Researcher: The target is a DUF2272 domain-containing protein: MGDGWFKVKAKADGDGELKTGFVKSQFLRPPVSDNREKLIASVHKQFTRFKRGLGKENVEPFSGYVEEMWRAIGVNNLDGTDTDVPWSAAAISFMIRKAGDEYSKFRFAAAHSKYVHHAIKARDNDDTSVPFWGYRLHEVRPEIGDTVARDNTNFGPLVTYDVARQLDTYRSHTDIVVQVDTVNNVLLAIGDNVSNSVSVTKYALAPGDFVSDSGLTFAILKNITDGPPAIV

The starting binder is: MVDFDKMTDEEVKEYADNSPYKKSIYKKYLYKLWLKEKGIPESQAVFDIDDPEIQKELVELAKSKGIDISDFLN

A model of the two together, with the target as the first chain:
Amino acid sequence: MGDGWFKVKAKADGDGELKTGFVKSQFLRPPVSDNREKLIASVHKQFTRFKRGLGKENVEPFSGYVEEMWRAIGVNNLDGTDTDVPWSAAAISFMIRKAGDEYSKFRFAAAHSKYVHHAIKARDNDDTSVPFWGYRLHEVRPEIGDTVARDNTNFGPLVTYDVARQLDTYRSHTDIVVQVDTVNNVLLAIGDNVSNSVSVTKYALAPGDFVSDSGLTFAILKNITDGPPAIV
Amino acid sequence: MVDFDKMTDEEVKEYADNSPYKKSIYKKYLYKLWLKEKGIPESQAVFDIDDPEIQKELVELAKSKGIDISDFLN
Repeated sequence: MGDGWFKVKAKADGDGELKTGFVKSQFLRPPVSDNREKLIASVHKQFTRFKRGLGKENVEPFSGYVEEMWRAIGVNNLDGTDTDVPWSAAAISFMIRKAGDEYSKFRFAAAHSKYVHHAIKARDNDDTSVPFWGYRLHEVRPEIGDTVARDNTNFGPLVTYDVARQLDTYRSHTDIVVQVDTVNNVLLAIGDNVSNSVSVTKYALAPGDFVSDSGLTFAILKNITDGPPAIV
Repeated sequence: MVDFDKMTDEEVKEYADNSPYKKSIYKKYLYKLWLKEKGIPESQAVFDIDDPEIQKELVELAKSKGIDISDFLN
């Protein structure tokens, strides 16, 4: 759909090029804020160096890229060949860290639940120094540079927004939104996913262009580096 | 999105079987029914989310309703 939506800003700032579905359109997207564009550039850099989802975690040079992500959160004994240790939260943390100083108060962590909880609490406390605030799916529409969070637990109790507000330890997954396609009612987000690489995941949109609750998505982490959204 | 309170078990099964979200539909439906059975309001439902006893009870509830969740239980 939006082939040119990263290219408008990436041409000004670097070599970012979106993959699959993102880069084939002849139409440019309007830019988002500079802070959001910095995040998207960081995300695209990782996506590109993992060969747009084809670079597997346990093969050089990708295993070393995974090692860099671990080191950035203080874990010095893991790389991509440690295939039984999930690195998806380290990847999200790395992409956000590399997006600039505006993101420096993010809760960088090896578990998605830590920064999802932190973002929800930051909103509860009106803490604008934290670059993402957690919202329920019906409260805000997704935008490029936001992060979506989903329940990744075994079949059992649900991880909901209310669970994530009260607990900081649970299996979840997050991806960074890089495209919102209201024509086809999907959003595209990048993170480490089932392909064991940095790749794209599709999330459904619901009526009104909110993130759909048809899957296990339970929260949006709104990028608030340019201030919190108007809601309700 | 769908209101499970307005659906029969058979309607939920048909909805799930025709959806790419089969796992999430069944997880949400069975957990909602389990909470009702326990008399626990959804707003107060904060548990050890990996509790194997709760999973076991959800499996038994699914069986009692003829809902096959075996593909989701690794």

Modeller: All the structures and outcomes here are computed predictions, untested by experiment.

Researcher: Is the binder mutant with Tyr21 to Ala and Phe47 to Gln an improvement on the starting design?

Modeller: No, it is predicted to be a large step backward. In the starting binder's loops, Tyr21 rests against the target's Ser214 and Gly215, while Phe47 grazes target Leu167. With both rings gone, the mutant has no reliable placement on the target, and either edit could be responsible.

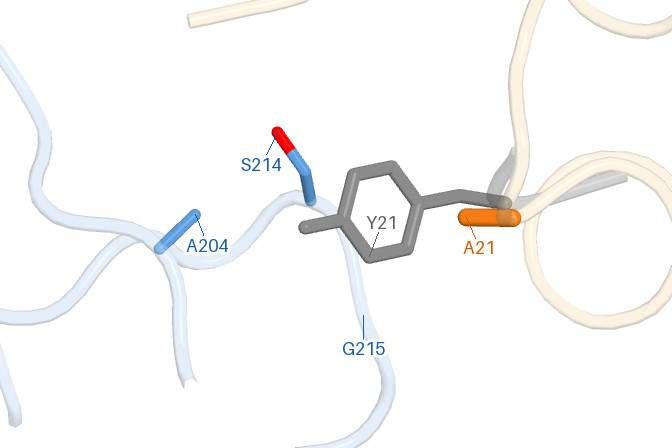
Tyr21 to Ala, overlaid on the starting pose, with the old side chain gray, the new one orange, and target Ala204, Ser214 and Gly215 blue. The close-ups each come from a single predicted structure, whose polar contacts are dashed; some don't hold up in repeat predictions, and the text doesn't count them.

Researcher: Would Tyr21 to Asp alone make it bind any differently?

Modeller: Yes, far more weakly, by prediction. Again no dependable pose emerges. A short, charged side chain probably cannot replace a broad ring lying against target Ser214 and Gly215. The starting design remains the current lead.

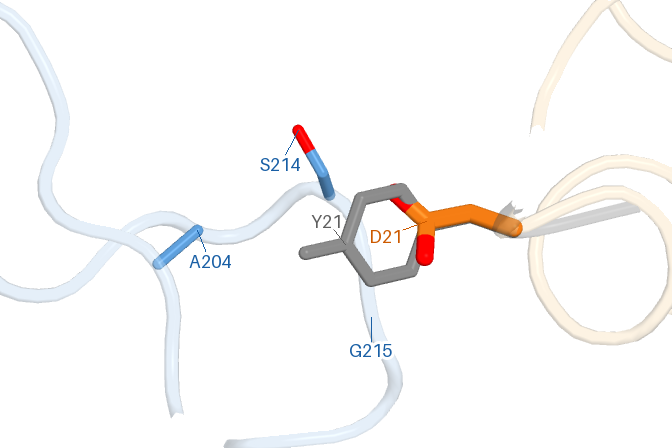
Tyr21 to Asp, overlaid on the starting pose beside target Ala204, Ser214 and Gly215.

Researcher: Which direction does binding move with Ser43 to Asp and Asp50 to Asn?

Modeller: Upward in the prediction, making this the current lead. Neither loop position holds a steady target contact before or after, although binder Ser24 gains a hydrogen bond to the backbone of target Gly215. Relocating a negative charge may help, but contacts at the edited sites do not explain the gain.

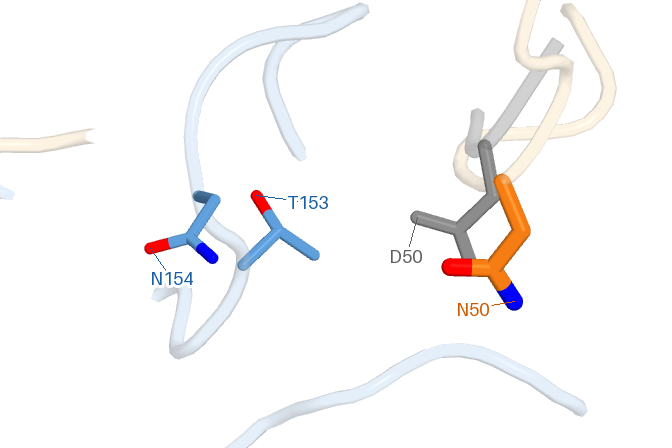
Asp50 to Asn, shown with target Thr153 and Asn154.

Researcher: What is your best estimate for Gln44 to Glu, Phe47 to Lys and Val59 to Ile: do they strengthen, weaken or preserve binding?

Modeller: They strengthen it, by the computed estimate, and all three carry forward. In the binder's loop, Glu44 now brushes target Gln166, while Lys47 gives up the faint contact with target Leu167. Binder position 59, in helix 3, makes no steady contact either way.

Nearby, the backbones of binder Asp43 and Ala45 gain hydrogen bonds to target Gln166, which binder Val46 stops touching, and Ala45 settles against target Val163. A better-seated loop may explain the gain, though no single edit can take the credit.

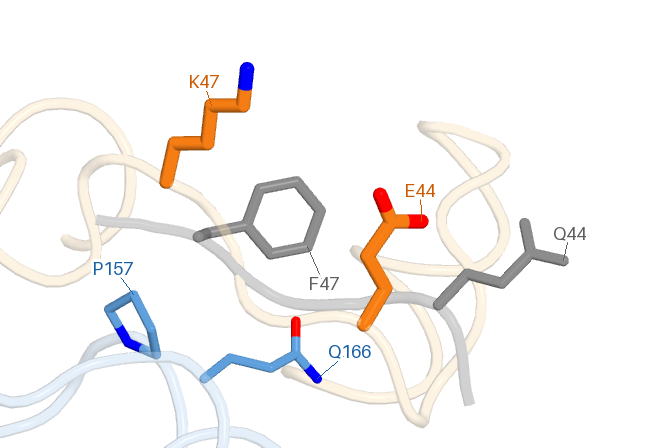
Phe47 to Lys and Gln44 to Glu, with target Pro157 and Gln166.

Researcher: Is Gln55 to His an improvement on the current lead?

Modeller: No, a predicted step backward. This helix 3 position keeps its hydrogen bond to the backbone of target Phe155, but its packing shifts from that residue to neighbouring Gly156. The binder's loop also loses both backbone bonds to target Gln166, which may be the greater cost.

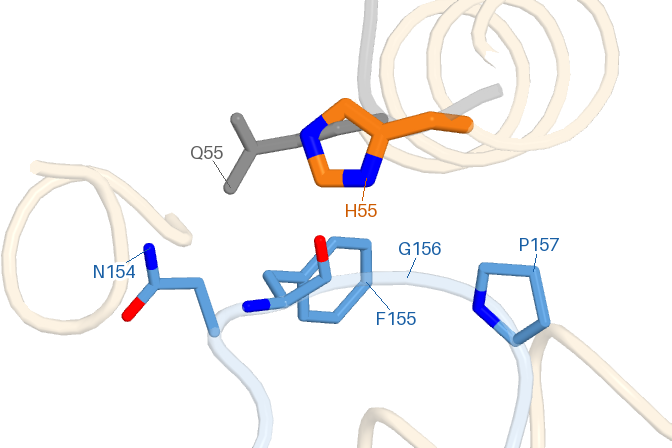
Gln55 to His, beside target Asn154, Phe155, Gly156 and Pro157.

Researcher: Would Ile54 to Phe change how it binds?

Modeller: Yes, it is expected to bind much more weakly. Either side chain reaches from helix 3 to target Pro157, but the mutant's loop loses its bonds to target Gln166, and binder Ala45 leaves target Leu167. The bulkier ring may push that loop out of place.

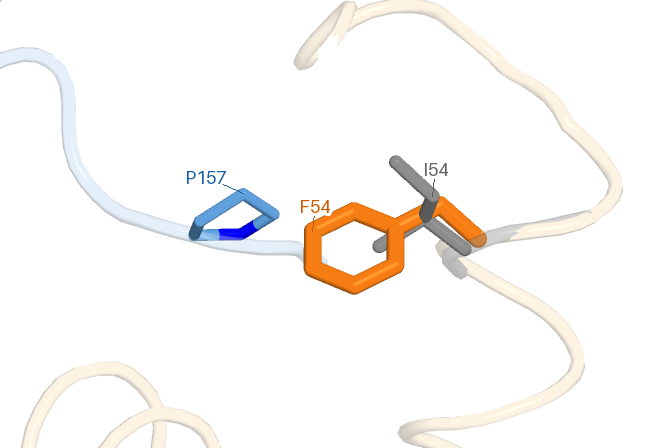
Ile54 to Phe, beside target Pro157.

Researcher: Which way does binding go with Met1 to Glu and Asn50 to Ser?

Modeller: Downward, as modelled. Binder Met1 lies against target Asp213, whereas Glu makes no lasting contact, perhaps because like charges repel. Binder Asn50 by now skims target Thr169, Tyr170 and Arg171, and the shorter Ser does not. Binder Asp43 also loses its bond to target Gln166. The two edits' effects cannot be separated.

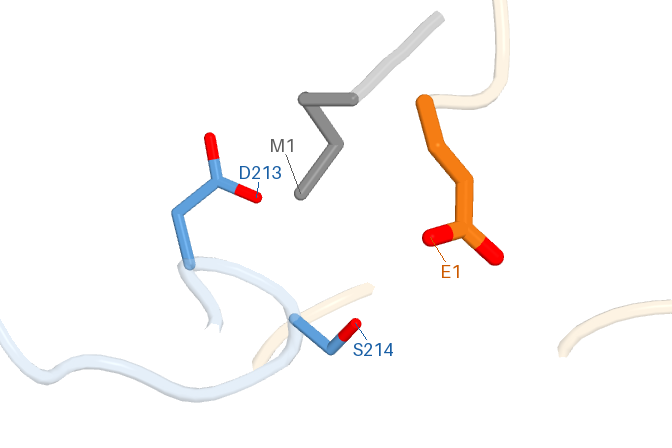
Met1 to Glu, with target Asp213 and Ser214.

Researcher: Would you estimate that Tyr31 to Trp strengthens, weakens or preserves binding?

Modeller: It strengthens predicted binding, so Trp31 joins the current lead. Both rings extend from helix 2 onto target Pro157 and Leu158, and the larger indole plausibly covers this nonpolar patch better. Binder Lys27 also gains contact with target Gly156, as does binder Leu58 with target Pro157.

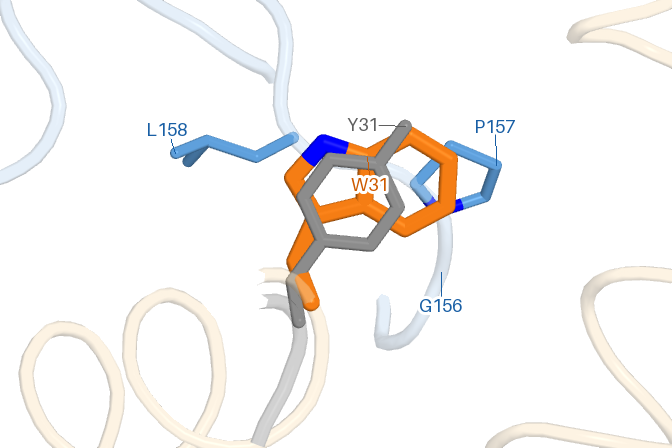
Tyr31 to Trp, beside target Gly156, Pro157 and Leu158.

Researcher: Do Glu44 to Ala and Leu58 to Met improve on the current lead?

Modeller: No, the prediction is a step backward. Binder position 44 still grazes target Gln166, and Met58 in helix 3 covers target Phe155, Gly156 and Pro157 as Leu does. Binder Ile49 picks up target Tyr170, while binder Lys27 leaves target Gly156. These small shifts do not clearly explain the decline.

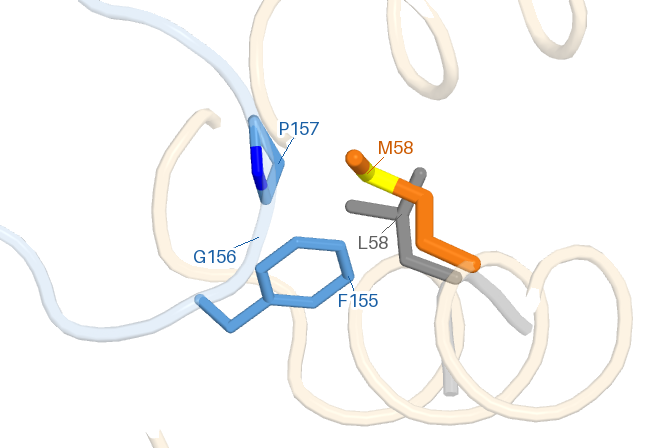
Leu58 to Met, beside target Phe155, Gly156 and Pro157.

Researcher: Would the mutant with Met1 to Ala and Lys23 to Asp bind any differently?

Modeller: Yes, far more weakly in the model. Binder Ala1 scarcely reaches target Asp213, where Met rests, and position 23 in helix 2 has no stable contact before or after. Despite some new packing by binder Val46 and Ile49, both backbone bonds to target Gln166 disappear. The shorter side chain, the charge reversal or both could be responsible.

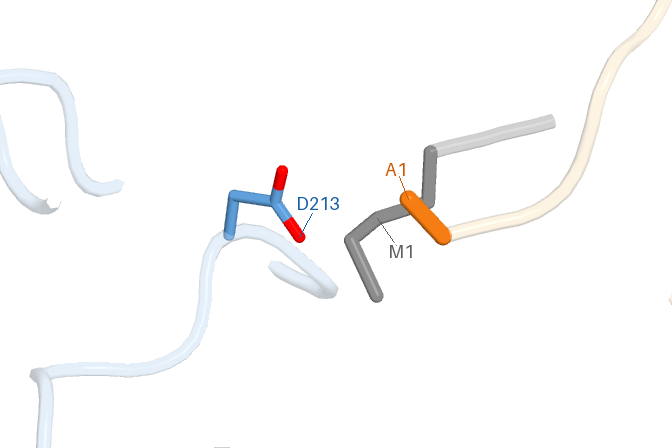
Met1 to Ala, with target Asp213.

Researcher: In which direction does Trp31 to Leu move binding?

Modeller: Sharply downward, by prediction. The ring covering target Pro157 and Leu158 is gone, and the binder finds no convincing pose. Since Tyr serves here and Trp does better, the patch seems to need a broad aromatic face, beyond simple hydrophobicity.

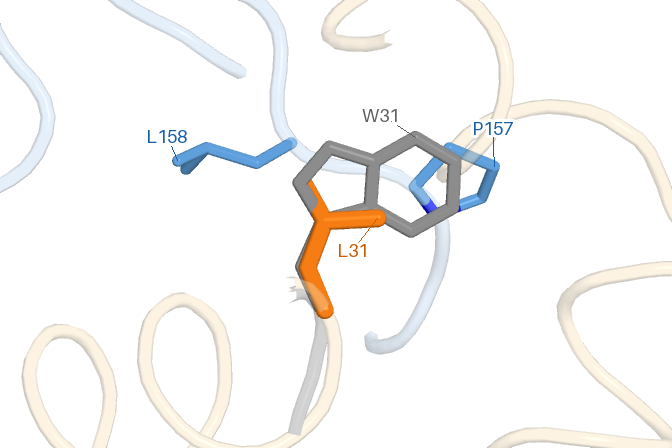
Trp31 to Leu, overlaid on the earlier pose beside target Pro157 and Leu158.

Researcher: Does Trp31 to Leu together with Glu44 to Tyr and Asp51 to Glu strengthen, weaken or preserve binding?

Modeller: It greatly weakens computed binding relative to the current lead, and the pose is again uncertain. Binder loop positions 44 and 51 have little or no target contact beforehand, and these edits fail to make up for losing Trp31.

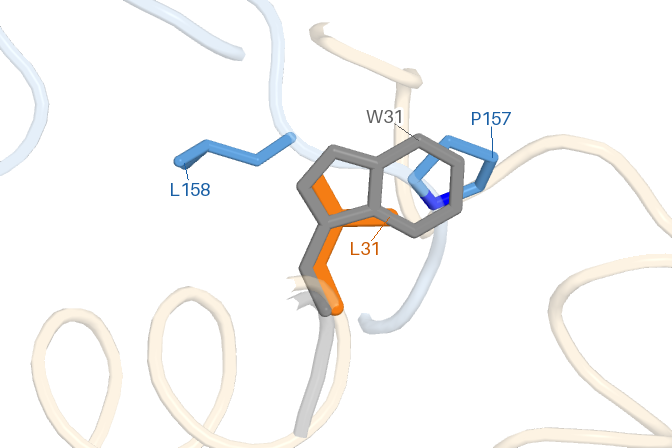
Trp31 to Leu in the triple mutant, overlaid on the earlier pose with target Pro157 and Leu158.

Researcher: Is combining Lys27 to Leu, Ala45 to Tyr and Ile49 to Arg an improvement?

Modeller: No, a large predicted step backward. In the current lead, Lys27 on helix 2 forms a salt bridge with target Asp151 and hydrogen bonds to the backbones of target Asn152 and Asn154, none of which a Leu side chain can make. Binder Ala45 and Ile49 sit against target Val163 and Leu167, where Tyr may crowd and Arg may bury a charge. The mutant has no trustworthy pose, and any of the three could contribute.

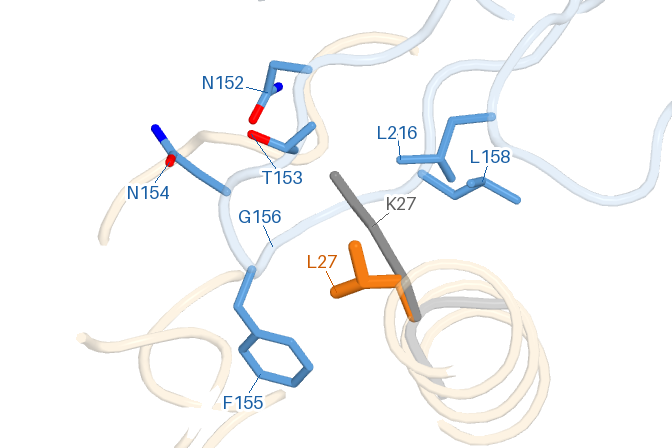
Lys27 to Leu, overlaid on the earlier pose among target Asn152 through Gly156, Leu158 and Leu216.

Researcher: Would Lys47 to Ile make any difference to binding?

Modeller: Yes, it is expected to be much weaker. Lys has no steady target contact, while Ile just reaches target Leu167, and binder Ala45 loses its packing against target Gln166 and Leu167. A nonpolar side chain here may unseat the loop, which would also fit the earlier gain in the mutant that replaces Phe47.

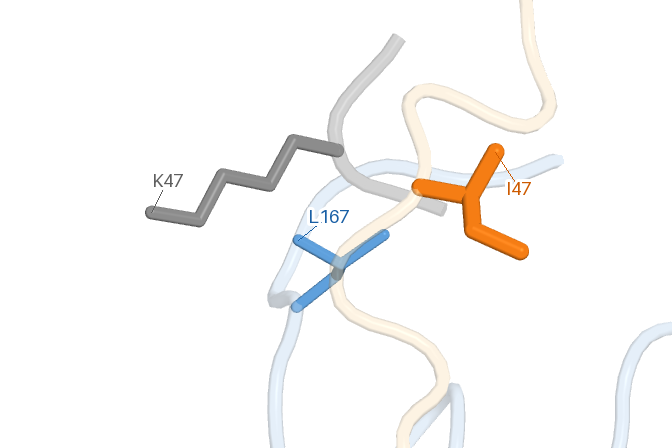
Lys47 to Ile, with target Leu167.

Researcher: Where does binding move with Met1 to Tyr, Leu58 to Phe and Phe72 to Ser?

Modeller: Far downward, as predicted. Binder Tyr1 only skims target Asp213, and binder Phe58 keeps target Phe155 and Gly156 but loses Pro157. Ser72, in the binder's tail, still meets target Phe155, presumably with less nonpolar surface than a ring offers. Each edit's share is unknown.

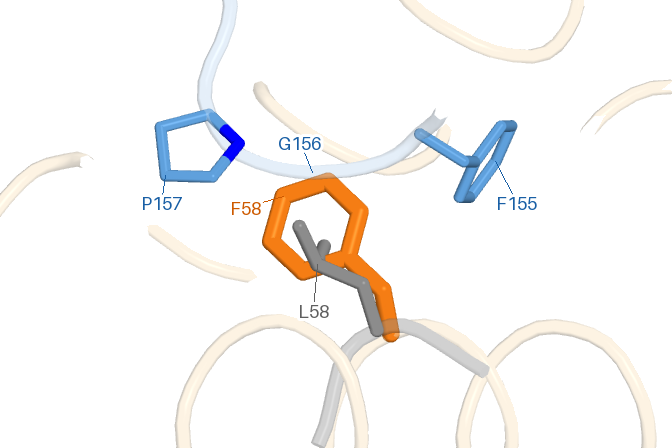
Leu58 to Phe, beside target Phe155, Gly156 and Pro157.

Researcher: Which design is best overall?

Modeller: The one carrying Tyr31 to Trp, Ser43 to Asp, Gln44 to Glu, Phe47 to Lys, Asp50 to Asn and Val59 to Ile. It is predicted to bind far better than the start, with a confidently modelled interface: MVDFDKMTDEEVKEYADNSPYKKSIYKKYLWKLWLKEKGIPEDEAVKDINDPEIQKELIELAKSKGIDISDFLN

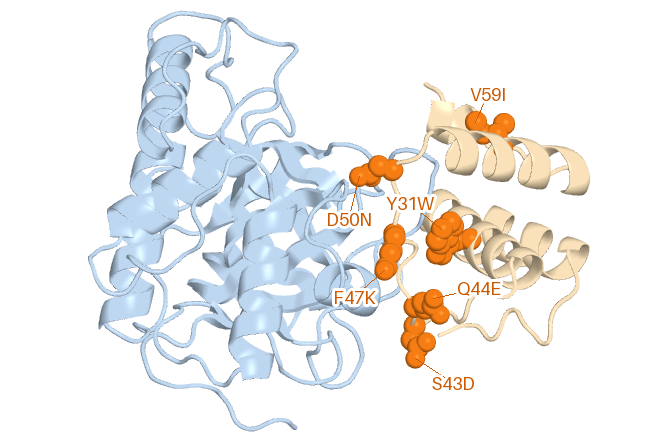
The final complex, with the target pale blue, the binder pale orange and the side chains that differ from the start as orange spheres.

Researcher: What does this target want from a binder?

Modeller: The predictions favor nonpolar cover for the target loop from Phe155 to Leu158. That means an aromatic at binder position 31, with Trp the best tried, and binder Leu30, Leu58, Ile59, Ile69 and Phe72 around target Phe155. They also favor keeping binder Tyr21 against target Ser214 and Gly215.

The modelled polar anchors include binder Lys27, paired with target Asp151, and binder Lys28, Asn50 and Gln55, which bond to the target's backbone. The binder's loop holds target Gln166 through the backbones of Asp43 and Ala45, while its small Ala45 and nonpolar Ile49 meet target Val163 and Leu167.

In the binder, the predictions argue against Asp at 21, Leu at 31, Ile at 47, Phe at 54 and His at 55. The last three keep or add a local contact while costing the loop some of its own, so an edit is best judged across the whole interface.